Nanobody variants against the ribosomal protein uL14c

The target is uL14c, a protein of the large subunit of the chloroplast ribosome in green plants.

Target sequence: MIQPQTHLNVADNSGARELMCIQIIGASNRRYAHIGDIIVAVIKEAVPNMPLERSEVVRAVIVRTRKELKRDNGMIIRYDDNAAVVIDQEGNPKGTRIFGAIPRELRQFNFTKIVSLAPEVL

Starting nanobody: EVQLVESGGGVVQPGGSLRLSCAASGFDSRFFIQAWYRQAAGIERELIASISFKGKIKYVDSVKGRFTISRDNSENTMYLQMNSLRAEDTGLYYCAYAIYDPRRPDYWGQGTLVTVSS

Modelled complex:
């Protein structure tokens, strides 16, 4: 479950490596973020010599969760980590590459550019 | 639920002072750029002051030396002290919060009316 203070891996080459969730953006009253939700996060680890630095605050979209995702055809997908992609205010990825697998449901949530950059879409 | 509640607006004579407050709830405001906007009748909203989450303050030229933005992160509240008010300062004043750019806020208040009558 992803909630405030949850740490997430960064699944892109934006320069951030690890985020900590501060707040879930969107419909009020949700306690947990799911795949496709946007969060406000603080960068806890970053690649040296990149524009993004530790302690900076970013928007990110959840692209993997350890929680099971059940699809209409009965398929169940579960990831080994909680991961996010750093996005700008328009929802576009700040990086140019996505690392690891991401769910095809992100296209339904209007993150088509993120999906197009991913090496594997499950 | 995110809420921004402005207060402190009112009617004041030219040369007078007002202090606006913006009480935030539903999020931790210290992680945001905090900003004040104003809107005169028939004009688009104008960003007039901002304070970054690291504490860097910016003002537009028309308010420099007269207005002071401040915040109290322990109370999740920001303030705008307005001194030497002029008739052209009349308008709706909005607080706003942004992650990346104070010119494109993520959250807006409802506005508080300031009237500077001659």
């Amino acid at each position: 479950m992803i909630q405030p203070q949850t740490h997430l891996n960064v699944a892109d080459n934006s320069g951030a490596r690890e985020l900590m969730c501060i707040q879930i953006i969107g419909a009020s009253n949700r306690r947990y973020a799911h795949i496709g939700d946007i969060i406000v996060a603080v960068i806890k680890e970053a690649v040296p010599n990149m524009p993004l630095e530790r302690s900076e605050v970013v928007r990110a979209v959840i692209v993997r969760t350890r929680k099971e995702l059940k699809r209409d055809n009965g398929m169940i997908i579960r990831y080994d980590d909680n991961a996010a992609v750093v996005i700008d205010q328009e929802g576009n990825p700040k990086g140019t590459r996505i690392f690891g697998a991401i769910p095809r449901e992100l296209r339904q949530f209007n993150f088509t550019k993120i999906v197009s950059l991913a090496p594997e879409v499950l | 639920e995110v809420q921004l509640v402005e207060s402190g607006g009112g009617v004041v004579q030219p040369g007078g002072s007002l202090r606006l407050s913006c009480a935030a709830s539903g999020f931790d405001s210290r992680f945001f750029i905090q900003a004040w906007y104003r809107q005169a009748a028939g004009i688009e909203r104008e960003l007039i002051a901002s304070i970054s989450f690291k504490g860097k303050i910016k003002y537009v030229d028309s308010v420099k030396g007269r207005f002071t933005i401040s915040r109290d992160n322990s109370e999740n509240t920001m303030y705008l002290q307005m001194n030497s008010l002029r008739a052209e300062d009349t308008g709706l004043y909005y607080c706003a919060y942004a992650i990346y750019d104070p010119r494109r806020p993520d959250y807006w208040g409802q506005g508080t009316l300031v009237t500077v009558s001659s």

The site combines strand residues, including I22, Q23, V40, V42, V57, V58, R59 and I87, with loop residues such as I25, D88, Q89, E90 and K94. Numbering runs sequentially along each chain and follows no antibody scheme. All structures and outcomes are computed, and none has been confirmed by experiment. Each candidate mutates the running best, initially the starting nanobody.

Problem: What happens with Y to V at position 100 and P to A at position 105, both in the binder's CDR3 loop?

Solution: The candidate is a poorer predicted binder. Neither it nor the start is placed reliably on the target, so contacts cannot explain why.

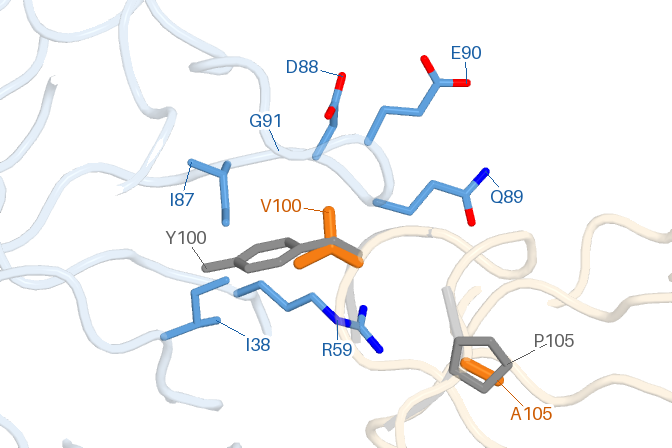
Y to V at 100 and P to A at 105 near target R59 and Q89, with the old binder overlaid on the new pose, old side chains gray, new ones orange and target residues blue. Throughout, dashed lines are the polar contacts of just the one model drawn; the text follows the consensus of the predictions, so the two can differ.

Problem: What about P to A at position 105 alone?

Solution: This too is a poorer predicted binder. Proline may usefully stiffen the loop, but the placement remains uncertain.

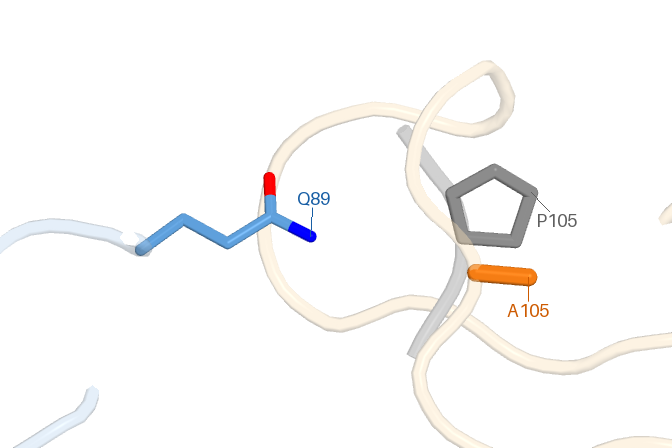
P to A at 105, beside target Q89.

Problem: How does CDR3 respond to P to G at position 102 with R to E at position 104?

Solution: A poorer predicted binder results. The pair adds flexibility and reverses a charge, but no dependable structure shows which matters.

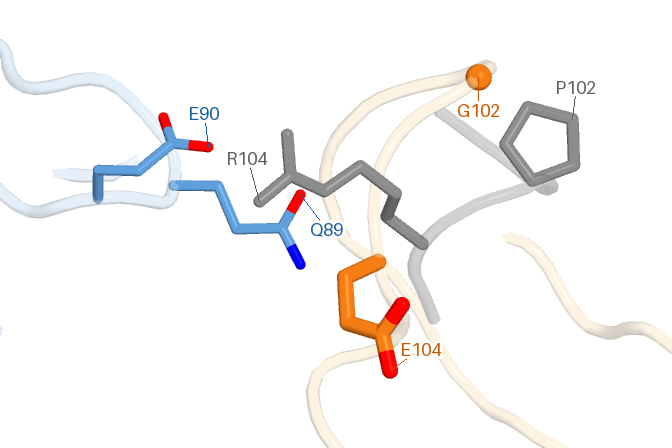
P to G at 102 and R to E at 104, with target Q89 and E90.

Problem: What does Y to W at position 100 do?

Solution: The larger ring makes a poorer predicted binder, again with no trustworthy contacts to interpret.

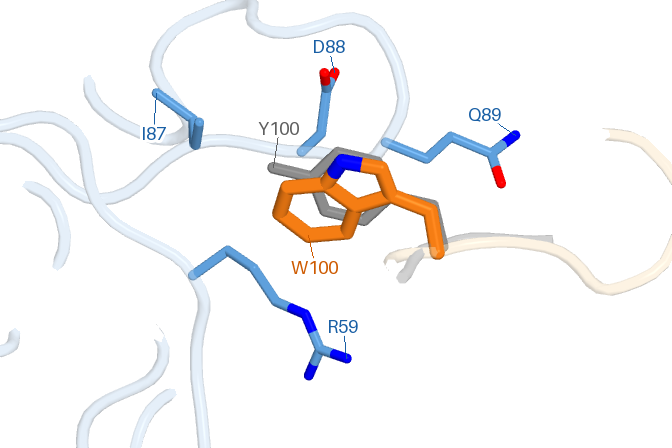
Y to W at 100 near target R59 and I87, with the old binder overlaid on the new pose.

Problem: And D to N at position 106, in CDR3?

Solution: Removing this charge gives a poorer predicted binder. Its position on the target is unresolved, and the start remains the running best.

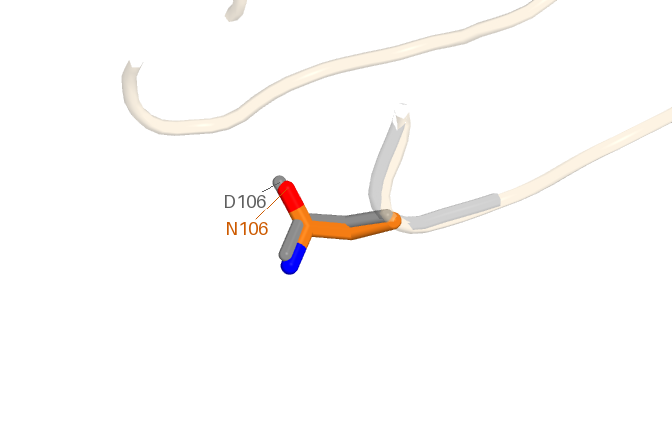
D to N at 106, with the old binder overlaid on the new pose.

Problem: What follows from F to L at position 27 and F to Y at position 31, in CDR1?

Solution: This is a better predicted binder and becomes the running best. The nanobody now has a well-defined placement, with its Y31 resting on the hydrophobic target residues I22, V42 and V57, and its L27 grazing target Q23. An aromatic ring suits that patch, but phenylalanine has one too, and neither mutation can be credited alone.

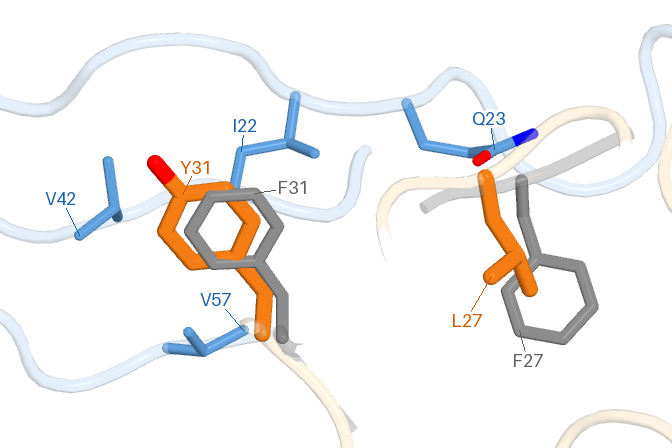
F to L at 27 and F to Y at 31, with target I22, Q23, V42 and V57.

Problem: How does L to T at position 27 fare with Y to F at position 100?

Solution: The pair makes a far poorer predicted binder, with no reliable placement. In the running best, Y100 lies against target V58, R59, D88, Q89 and K94 and hydrogen-bonds to the backbone of R59 and I87. Phenylalanine lacks the hydroxyl for those bonds, a plausible cause, though binder T27 may contribute.

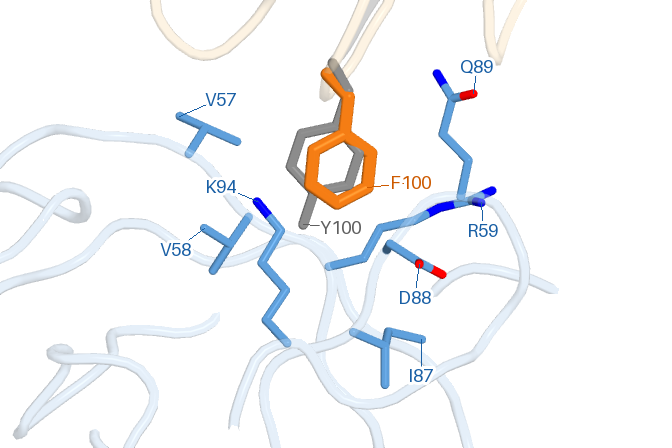
Y to F at 100, among target V58, R59, I87 and K94.

Problem: What if Y changes to V at both position 31 and position 100?

Solution: The result is a poorer predicted binder, and its placement is uncertain. Short valines probably cannot cover the target surfaces that the rings occupy, around I22 and R59 respectively.

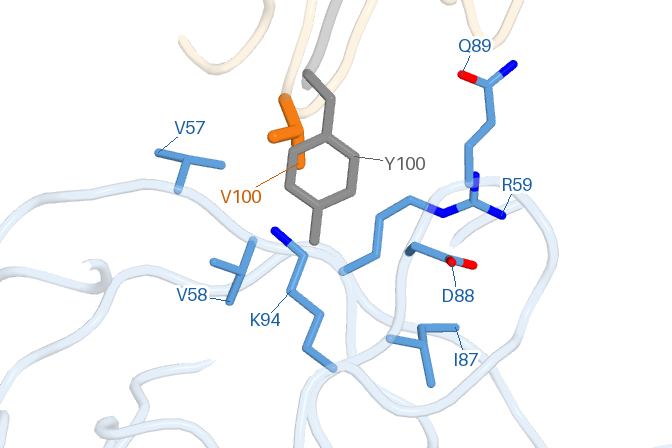
Y to V at 100, with target R59, I87 and Q89.

Problem: What is the effect of R to D at position 104?

Solution: It yields a far poorer predicted binder. Binder R104 leans on target Q89 and forms a salt bridge with E90. Aspartate is shorter and would face E90 with a like charge, which may explain why the complex is no longer well defined.

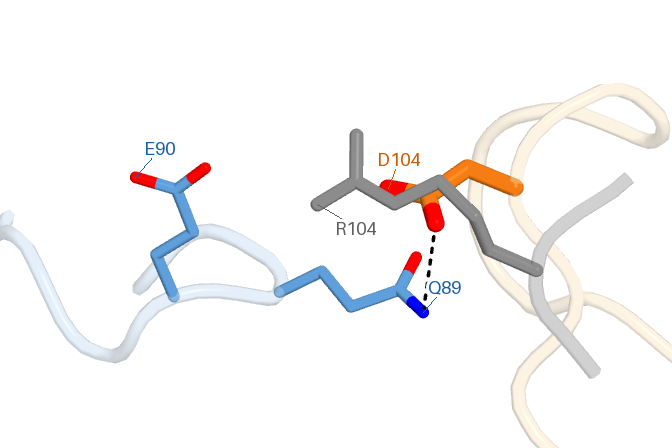
R to D at 104, near target Q89 and E90.

Problem: How about I to V at position 99, in CDR3?

Solution: Valine gives a better predicted binder and is carried forward. It meets the same target residues as isoleucine, V40, V57, V58 and R59, while binder F53 gains contact with target V57. One less carbon may let the surfaces settle closer.

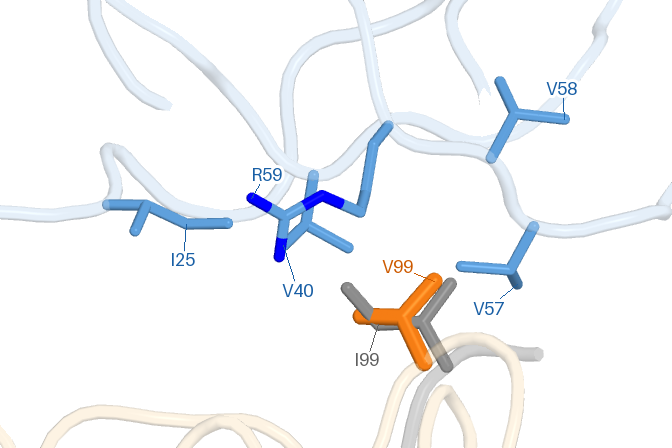
I to V at 99, with target V40, V57, V58 and R59.

Problem: What comes of V to Y at position 99?

Solution: This candidate is a far poorer predicted binder and cannot be placed with confidence. The space that valine fills beside target V40 and V57 is probably too tight for a ring.

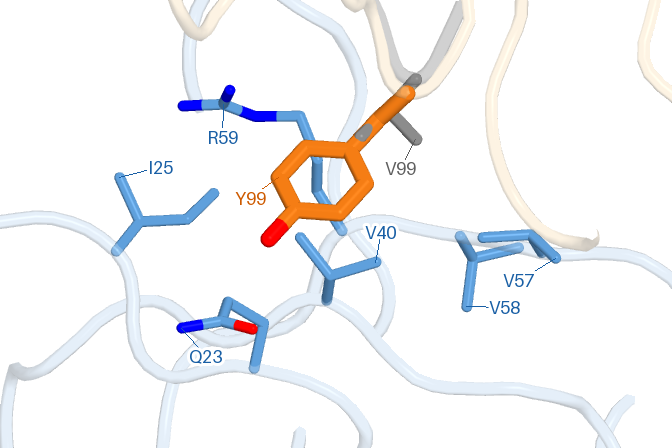
V to Y at 99 near target V40 and V57, with the variant overlaid on the earlier pose.

Problem: Does G to H at position 26, in CDR1, matter?

Solution: It makes a better predicted binder, the new running best. Both residues hydrogen-bond to target Q23 through their own backbone, so the contacts leave the gain unexplained.

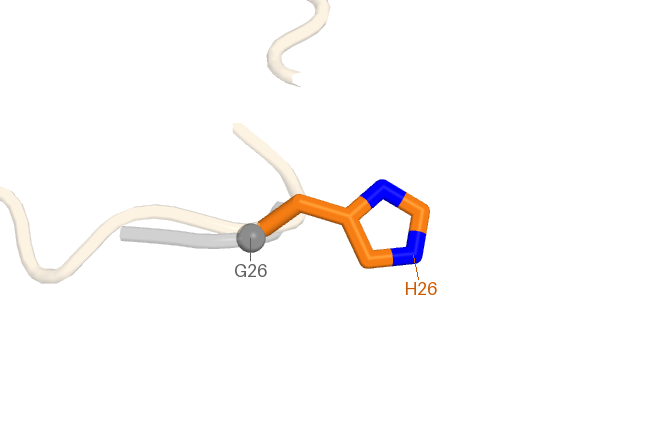
G to H at binder position 26.

Problem: What happens with F to W at position 32 and D to E at position 101?

Solution: Together they give a better predicted binder, and both carry forward. Binder W32 keeps phenylalanine's contact with target V40 and also reaches Q23, plausibly thanks to its broader ring. Binder E101 brushes target Q89, whereas aspartate has no lasting contact. Elsewhere, binder Y107 gains contact with target I25, and the backbone of binder R104 loses a hydrogen bond to target Q89. The two mutations' shares cannot be separated.

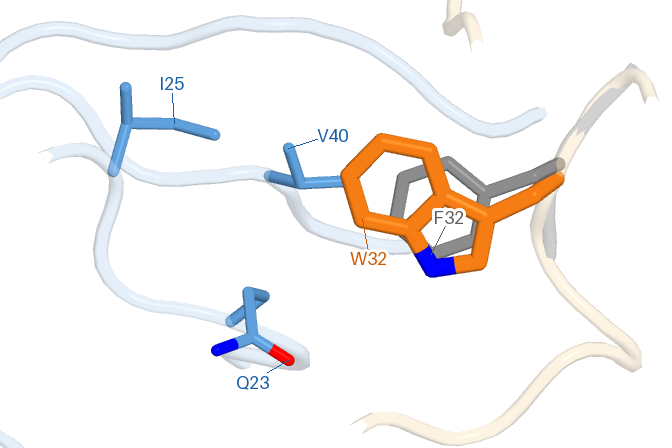
F to W at 32, with target Q23, I25 and V40.

Problem: How does R to Y at position 104 fare?

Solution: A far poorer predicted binder emerges, without a settled placement. Neutral tyrosine cannot replace the salt bridge to target E90, which again suggests that the positive charge matters.

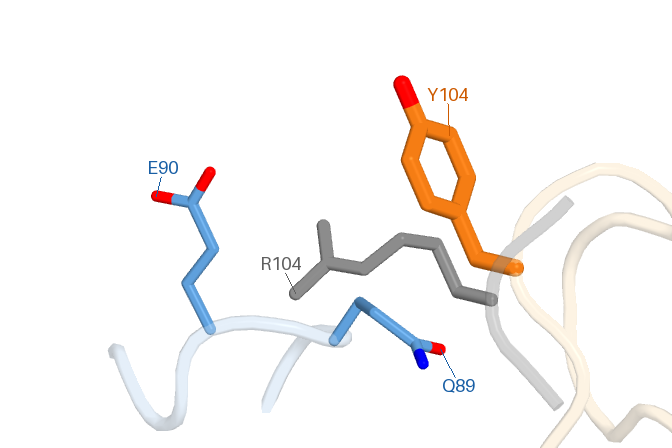
R to Y at 104, beside target Q89 and E90.

Problem: What about F to I at position 53, in CDR2, with E to D at position 101?

Solution: The candidate is a better predicted binder and takes over as running best. Isoleucine sits against target V57 as phenylalanine does, and the restored aspartate gives up the faint touch on target Q89. A branched side chain may fit V57 more neatly, but the contacts do not settle the cause.

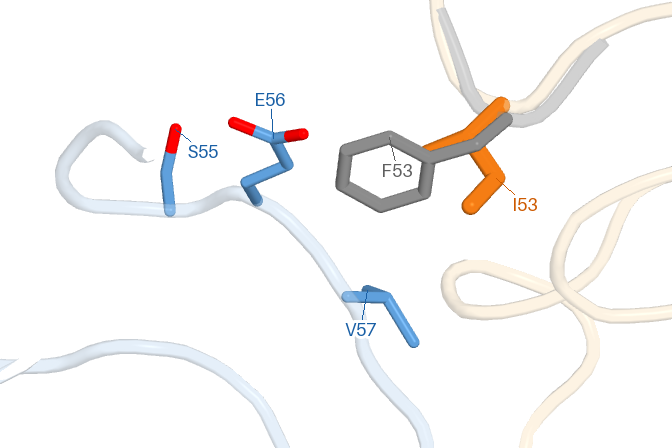
F to I at 53, near target S55, E56 and V57.

Problem: What follows from Y to N at position 100 and R to N at position 104?

Solution: They produce a far poorer predicted binder, with no dependable placement. Small, neutral asparagines probably replace neither the ring against target R59 nor the charge paired with target E90.

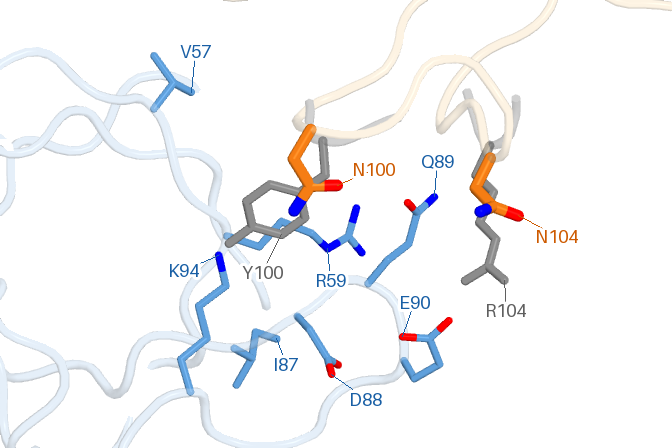
Y to N at 100 and R to N at 104, with target R59, I87, Q89 and E90.

Problem: And W to Q at position 32 with V to Y at position 99?

Solution: This is a far poorer predicted binder, and its placement is unclear. It removes the ring over target Q23 and V40, but tyrosine at 99 is already damaging alone in an earlier candidate, so glutamine's part is unknown.

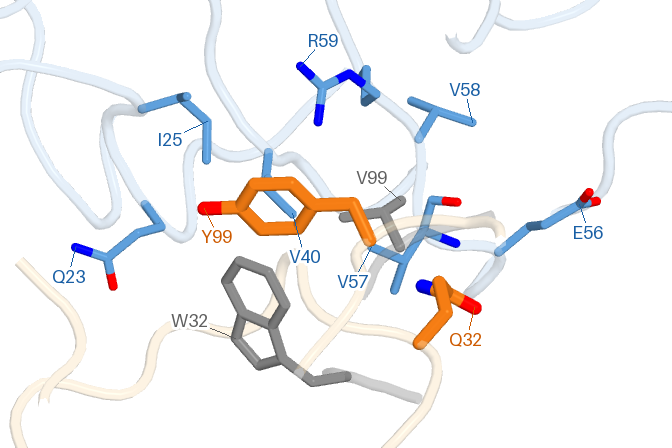
W to Q at 32 and V to Y at 99 near target Q23, V40 and V57, with the variant overlaid on the earlier pose.

Problem: What does Y to F at position 100 do by itself?

Solution: It makes a far poorer predicted binder. Only the hydroxyl is removed, yet the reliable placement disappears, suggesting that the hydrogen bonds to the target backbone at R59 and I87 anchor the loop.

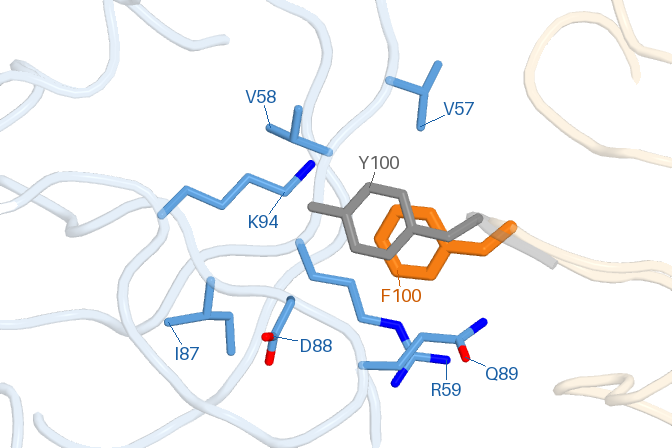
Y to F at 100, with target R59, I87, D88 and K94.

The overall best is the candidate that introduces I53. It differs from the start by H26, L27, Y31, W32, I53 and V99, and is a far better predicted binder with a confidently modelled interface.

Final sequence: EVQLVESGGGVVQPGGSLRLSCAASHLDSRYWIQAWYRQAAGIERELIASISIKGKIKYVDSVKGRFTISRDNSENTMYLQMNSLRAEDTGLYYCAYAVYDPRRPDYWGQGTLVTVSS

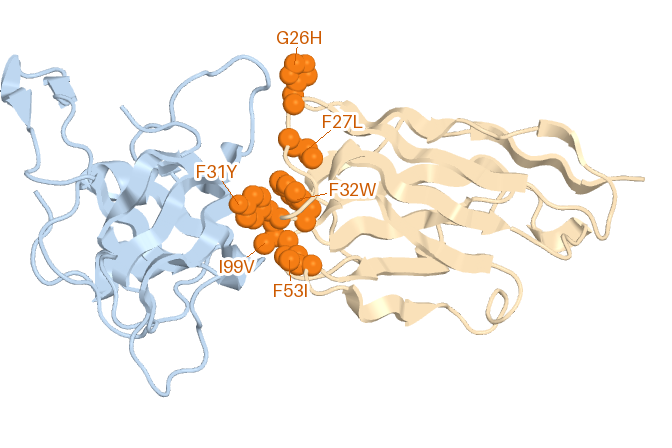
The final complex, with the target pale blue, the binder pale orange and side chains that differ from the start as orange spheres.

The predictions favor a binder that covers the target's hydrophobic strands with side chains of the right size. Aromatic rings at binder positions 31 and 32 cover target I22, V40, V42 and V57, while a compact valine at 99 and a hydrophobic residue at 53 also meet V57. Among the polar contacts, the predictions favor tyrosine at 100, bonded to the target backbone, and arginine at 104, paired with target E90. Binder D106 forms a salt bridge with target R59 and joins binder Y107 against target I25, while binder E1 rests on target S28. The changes to avoid are a bulky ring at 99, replacing the tyrosine at 100, losing the positive charge at 104 and, on less clear structural evidence, replacing P105 or neutralizing D106.